The target was a tetratricopeptide repeat (TPR) protein from Nonomuraea, or possibly one domain of it. The site lay mostly on its helices, where hydrophobic and aromatic side chains were interspersed with polar and charged ones, and it also took in a short loop. The binder was a nanobody.

Target sequence: MNNLGLALREVRRFEEAIAAHEQATAIHREVGDRHAEGRALNNVGIALQQVWRFEEAIASHQQAATIFEAFGDHYSRDIALANLAEDRRLRDE

Starting nanobody: QVQLQESGGGLVQPGGSLRLSCAASGLISDRYATSWYRQAPGKERELVATTRSRSGSTQYADSVKGRFTISRDNAKNTVSLQMNSLKPEDTAVYYCNLEELVGGRLYDYWGQGTQVTVSS

Co-folded model of the target and the binder:
């Protein structure tokens, strides 16, 4: 398999991860598990970053940070904010 | 796979002390936070205290500040919660939680819980 074929396989893996995390986010939202929703949003944001969908990644990380702040979980909030900063940095390259 | 084992719960009179411990195994990252949550019957689970692996920084709920101390014992690979000046309102199941950071992603793990009962 050539380098292009390997790169396309990696993109598909990330797109499948995005779909799985978005489904988890929606389920957690429906059942009211806000902390689990925050974690899913953070993780989908990482996957979006990997496929260069930076504006969506920024939005997802911002939402995660907002949820974690409301719970008083400053550790997870700081992680989501650091990921947000990295999204912006990569977008502006 | 991270596994958590709590210990140290029990029955104590008001004004007494207990020390909870949480042993973690299976970590693949050196970046994580260990927290204690508690849940009283009919109430929502609440964050009690957190310590971060790298910085050692701590966070406490207002209701326990000055009475509870979270600490890490590197020799025993455990996180402890020293609970002093216990009150009946501290009665709850206490859960150890670990949130592991792997490649920017957050994964959480929970212990089975340990009962703390403060009876007047």
């Amino acid at each position: 398999m050539n380098n292009l074929g390997l790169a396309l396989r990696e993109v598909r893996r990330f797109e499948e991860a995005i779909a799985a995390h978005e489904q988890a986010t929606a389920i957690h939202r429906e059942v009211g598990d806000r902390h689990a929703e925050g974690r899913a949003l953070n993780n989908v944001g990482i996957a979006l970053q990997q496929v260069w969908r930076f504006e969506e990644a920024i939005a997802s990380h911002q939402q995660a940070a907002t949820i974690f702040e409301a719970f008083g979980d400053h550790y997870s909030r700081d992680i989501a904010l650091a990921n947000l900063a990295e999204d912006r940095r990569l977008r502006d390259e | 796979q991270v596994q958590l084992q709590e210990s140290g719960g029990g029955l104590v009179q008001p004004g007494g002390s207990l020390r909870l411990s949480c042993a973690a195994s299976g970590l693949i990252s050196d970046r994580y936070a260990t927290s204690w949550y508690r849940q009283a019957p009919g109430k929502e689970r609440e964050l009690v205290a957190t310590t971060r692996s790298r910085s050692g920084s701590t966070q406490y709920a207002d209701s326990v500040k000055g009475r509870f101390t979270i600490s890490r014992d590197n020799a025993k690979n455990t996180v402890s919660l020293q609970m002093n000046s216990l009150k009946p309102e501290d009665t709850a199941v206490y859960y150890c939680n670990l949130e592991e950071l792997v490649g920017g992603r957050l994964y959480d793990y929970w212990g089975q819980g340990t009962q703390v009962t403060v009876s007047s």

Residues were numbered sequentially along each chain, without an antibody numbering scheme. The structures and effects described here are all predictions from a model, and none was tested by experiment.

At the start, the binder's CDR3 lay across target R39, N42, N43, I46, F68, S76, I79 and N83. CDR1 touched target Y75, while CDR2 reached target G72, H74, Y75 and D78. Each round introduced mutations into the reference, meaning the best design so far, and compared the result with it.

Round 1 introduced G104A+L106N in CDR3 and was strongly disfavored by the calculation. The backbone of G104 had hydrogen-bonded to target N42 and N83. L106 had rested against target F68, S76 and I79, with a backbone hydrogen bond to N43. The variant could not be placed reliably on the target. Alanine may have restricted the loop, or asparagine may have suited the largely nonpolar patch poorly, but the pair could not be separated.

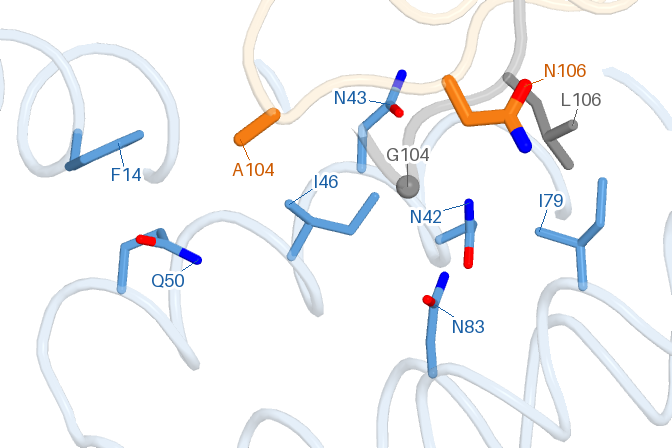
G104A+L106N near target N42, N43, I79 and N83, with old side chains in gray, new ones in orange and target residues in blue. Here and below, any dashes link polar atoms that lie close in one sampled model; only those that persist from model to model count as bonds in the text.

In round 2, R105E+L106E was predicted to be highly deleterious. R105 had lain against target N43 and I46, next to the patch covered by L106, and with two glutamates here no dependable binding mode emerged. Burying a carboxylate is costly, which could explain the loss, though either mutation might have been responsible.

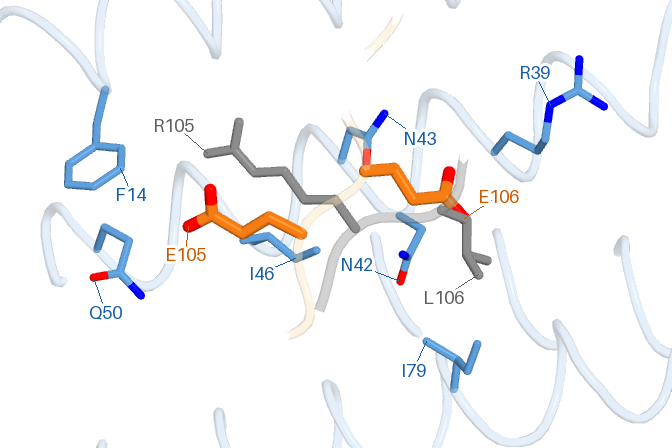
R105E+L106E beside target R39, N43, I46 and I79.

Round 3, Y32S+L106R, was computed to be very unfavorable. Y32 in CDR1 had only grazed target Y75, whereas L106 had several partners. The model no longer settled on a complex. A long, charged arginine against target F68 and I79 was a plausible cause, but removal of the tyrosine ring could also have mattered.

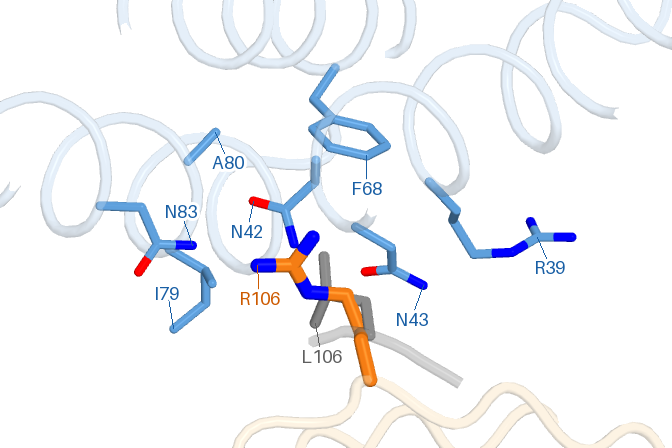
L106R laid onto the reference pose, near target N42, N43, F68 and I79.

The calculation heavily disfavored E99L+R105V in round 4. E99, in CDR3, had hydrogen-bonded to target S76 while sitting close to the like charge of D73. The variant's placement was uncertain. Leucine may have fitted these polar surroundings badly, and valine may have been too short to cover target N43 and I46 as arginine had.

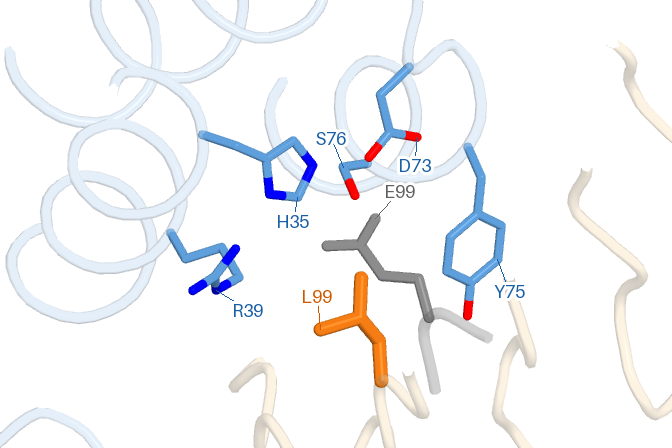
E99L among target H35, D73, Y75 and S76.

Round 5 tested E99R alone, which was predicted to be severely deleterious. On charge alone, replacing an acid near target D73 with a base looks attractive, yet no convincing complex remained. Arginine was perhaps too large for the space, and its charge may have been unwelcome near target R39.

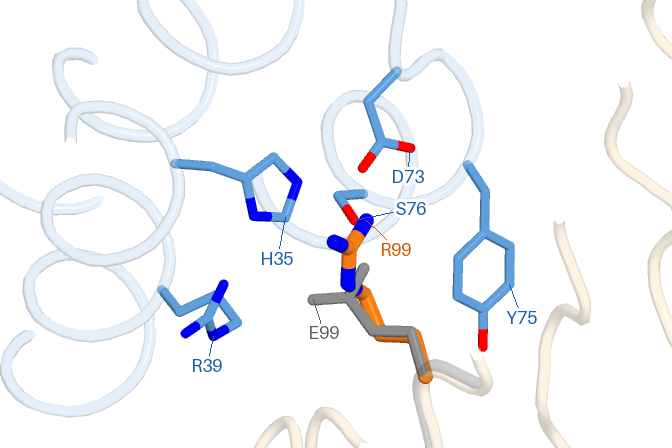
E99R laid onto the reference pose, with target H35, R39, D73 and S76.

In round 6, D108L in CDR3 was computed to be markedly unfavorable. The aspartate had both leaned on target R39 and formed a salt bridge with it. The leucine variant had no reliable pose, so the contacts could not show what had gone amiss. One possibility was that its branched side chain fitted poorly against the arginine.

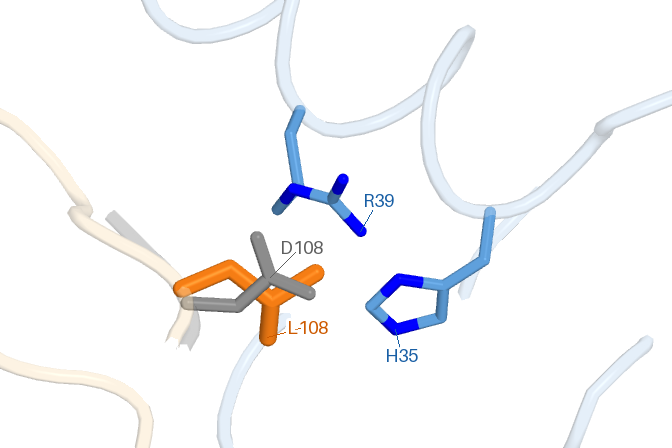
D108L laid onto the reference pose, beside target H35 and R39.

R105N, in round 7, was strongly disfavored by the calculation. Arginine had contacted target N43 and I46 through packing, with no salt bridge, and the asparagine variant lacked a well-defined position on the target. This suggested that the position needed a side chain with reach and nonpolar surface, of which asparagine has little.

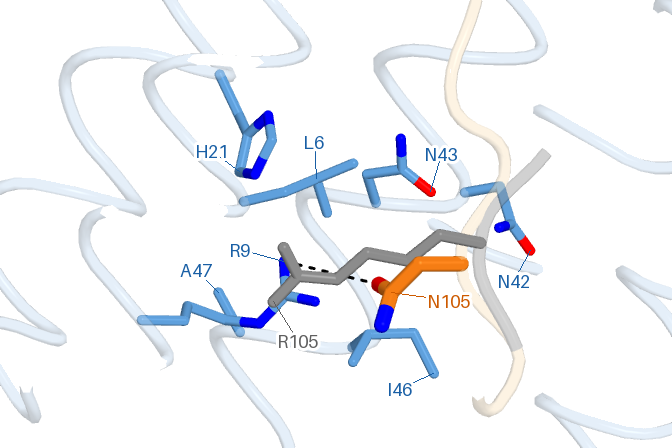
R105N near target H21, N43, I46 and A47.

Round 8 combined L101S+R105Y, both in CDR3, and was predicted to be beneficial. S101 still touched target I79, as leucine had, and Y105 kept the contacts with target N43 and I46. The neighboring L106 gained packing against target N42. A broad, rigid ring may have covered the helix better than a flexible arginine, although this round alone could not divide the credit. Both mutations entered the reference.

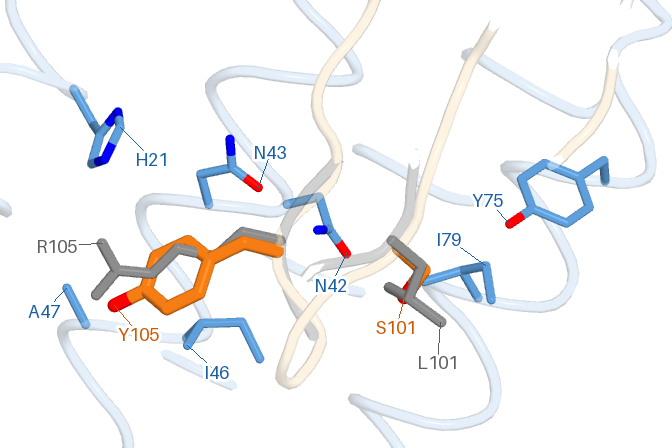
L101S+R105Y with target N42, N43, I46, Y75 and I79.

In round 9, E99R+Y105R was computed to be highly unfavorable. It took the tyrosine away from target N43 and I46 and again put arginine where E99 had bonded to target S76. No trustworthy complex was found. The result agreed with round 5 and, for that reason, said little about position 105 by itself.

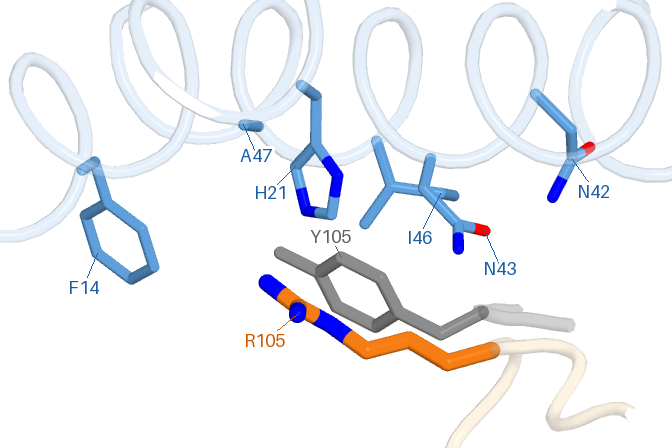
Y105R laid onto the reference pose, near target N42, N43 and I46.

R52S+S101Y followed in round 10 and was predicted to be strongly deleterious. R52, in CDR2, had lain against target Y75 and formed a salt bridge with D78, and S101 had touched target I79. The variant could not be docked with confidence. Serine could not span the distance an arginine does, and tyrosine may have crowded I79, so either mutation could have been to blame.

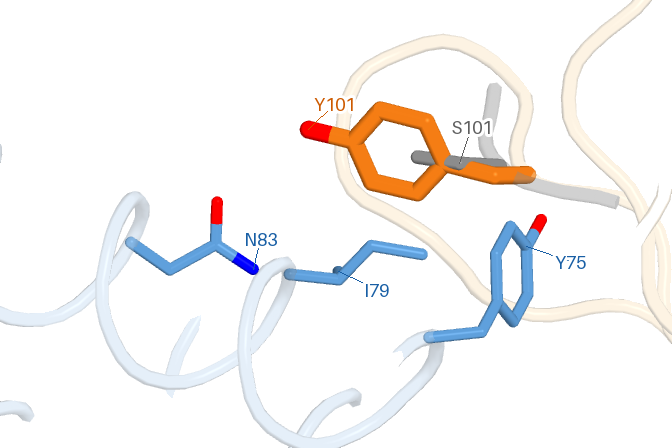
S101Y beside target Y75, I79 and N83.

Round 11 made D108M, which was favored by the calculation and carried forward. Methionine gave up the salt bridge with target R39 but kept the packing against it, so the charge pair was dispensable in this design. An unbranched, flexible chain may lie along an arginine more easily than leucine can. The comparison with round 6 was imperfect, however, because the reference had since acquired L101S+R105Y.

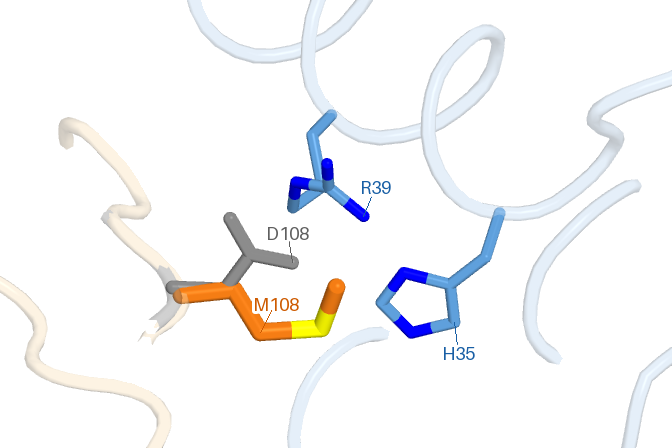
D108M next to target H35 and R39.

In round 12, L106T was computed to be very unfavorable. Leucine had been nestled among target N42, F68, S76 and I79, with its backbone bonded to N43, and threonine left no credible bound arrangement. This single mutation showed how sensitive the position was. A shorter, more polar side chain probably underfilled the patch.

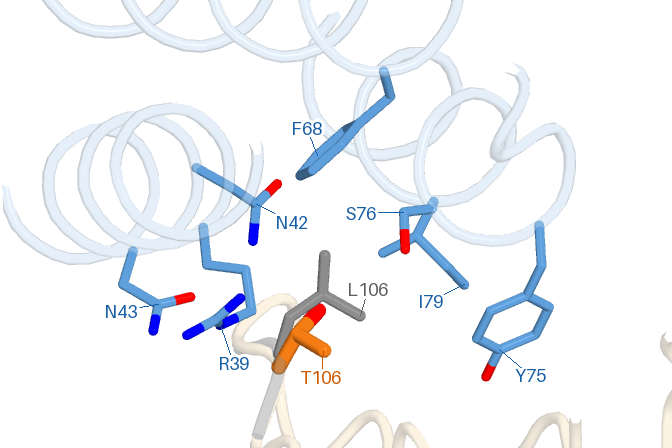
L106T laid onto the reference pose, among target N42, F68, S76 and I79.

The calculation sharply disfavored G104N+Y105M in round 13. Neither the backbone bonds from G104 to target N42 and N83 nor the packing of Y105 on target N43 and I46 could be followed in the variant, whose pose was uncertain. The loop may have needed glycine's freedom, or methionine may have been a poor substitute for the ring.

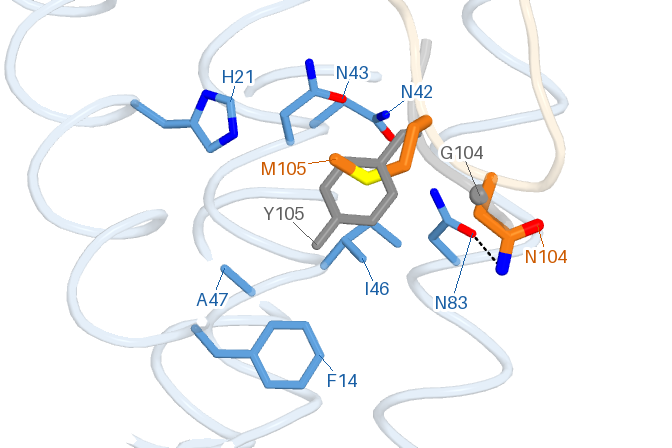
G104N+Y105M near target N42, N43, I46 and N83.

Round 14 made the single reversion Y105R, and it was predicted to be highly deleterious. With arginine back in place of the ring that had covered target N43 and I46, the model lost a definite pose. Arginine had been workable in the starting design, so context mattered, but alongside S101 and M108 the tyrosine was clearly preferred. This pointed to R105Y as an important part of the gain in round 8.

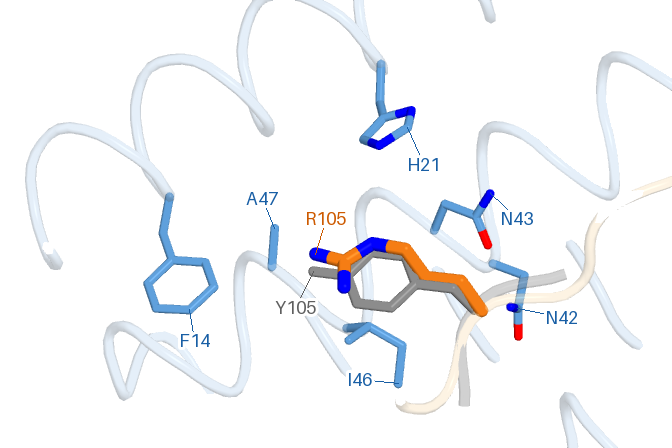
Y105R laid onto the reference pose, with target H21, N43, I46 and A47.

In round 15, L106F was computed to be strongly unfavorable. Phenylalanine preserved the hydrophobic character of the leucine that had sat against target F68 and I79, yet no reliable complex resulted. Taken with L106T, this suggested a pocket that selected for size and shape as well as nonpolar surface.

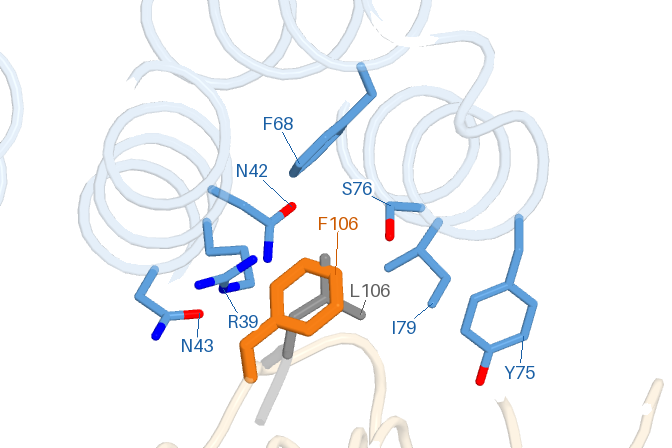
L106F among target N42, F68, S76 and I79.

Y32E, in round 16, was heavily disfavored by the calculation. Tyrosine had made only a marginal contact with target Y75, and glutamate made no consistent contact with the target. So small a change in contacts did not explain so large an effect. The ring may have helped to support the binder's own loops.

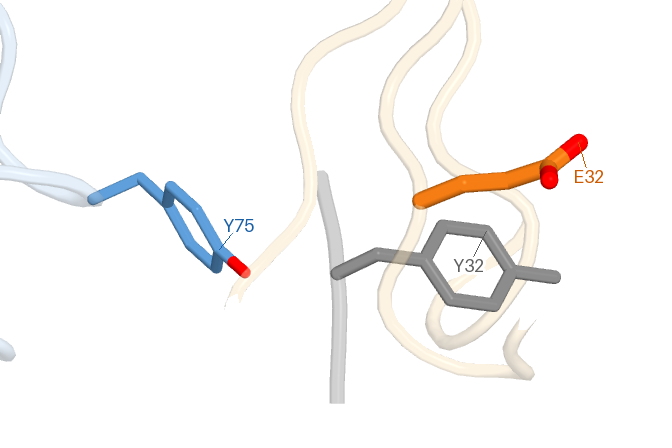
Y32E near target Y75.

Round 17 introduced E99S, which was predicted to be beneficial. In the reference, E99 had hydrogen-bonded to target H35 and S76 and rested on Y75, still close to the negative charge of D73. Serine kept only the Y75 contact. The binder's framework residue Y37, meanwhile, gained hydrogen bonds to target H35 and D73 and packed against H35. A small, neutral side chain probably relieved the repulsion and made room for Y37, which the bulkier arginine would not have done. The mutation joined the reference.

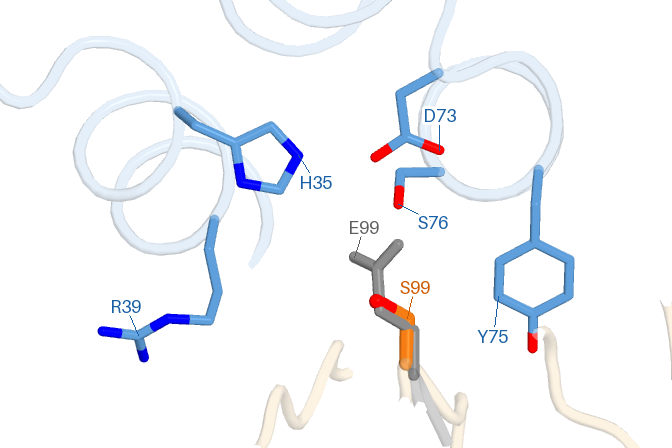
E99S among target H35, D73, Y75 and S76.

In round 18, A33S in CDR1 was computed to be very unfavorable. Serine touched target Y75 just as alanine had, and binder R52 even gained a hydrogen bond to the backbone of target H74. However, binder Y37 lost its packing on target H35 and its bond to D73, and binder M108 lost a contact with target F68. The added hydroxyl may have shifted the nanobody enough to disturb contacts some distance away.

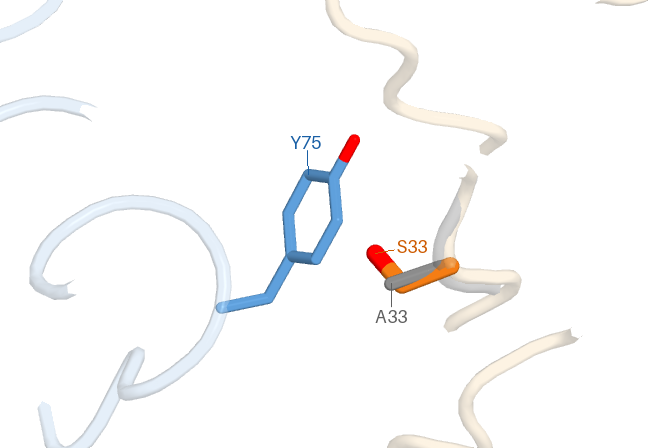
A33S against target Y75.

The best design overall was the one from round 17, carrying E99S+L101S+R105Y+D108M. The calculation favored it over the starting nanobody by a wide margin and modelled its interface with confidence.

Final nanobody: QVQLQESGGGLVQPGGSLRLSCAASGLISDRYATSWYRQAPGKERELVATTRSRSGSTQYADSVKGRFTISRDNAKNTVSLQMNSLKPEDTAVYYCNLSESVGGYLYMYWGQGTQVTVSS

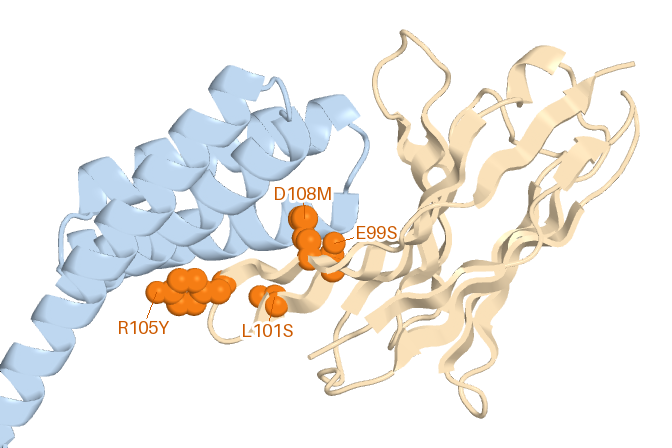
The final complex, with the target in pale blue, the binder in pale orange and the side chains that differ from the start as orange spheres.

For this target, the predictions favored a CDR3 shaped closely to the helices. Binder L106 sat against target N42, F68, S76 and I79, and smaller, aromatic, polar or charged replacements all fared badly, alone or in pairs. Position 105 did best with tyrosine over target N43 and I46, and position 108 with a flexible methionine against target H35, R39 and F68. G104 supplied backbone bonds to target N42 and N83, although it was never mutated alone. Position 99 did best as a small, neutral serine, with framework Y37 bonding to target H35 and D73.

Around target Y75, the preferred design had the backbones of binder R31 and S101 as hydrogen-bond partners and A33 as a small nonpolar contact. Binder R52 also lay on that ring and paired with target D78, while binder L47 and Q59 covered the stretch from target G72 to H74. The predictions argued against an acid or a long base at position 99, a short polar residue or a return to arginine at 105, leucine at 108, a hydroxyl at 33, and glutamate in place of Y32, however little that tyrosine appeared to touch the target.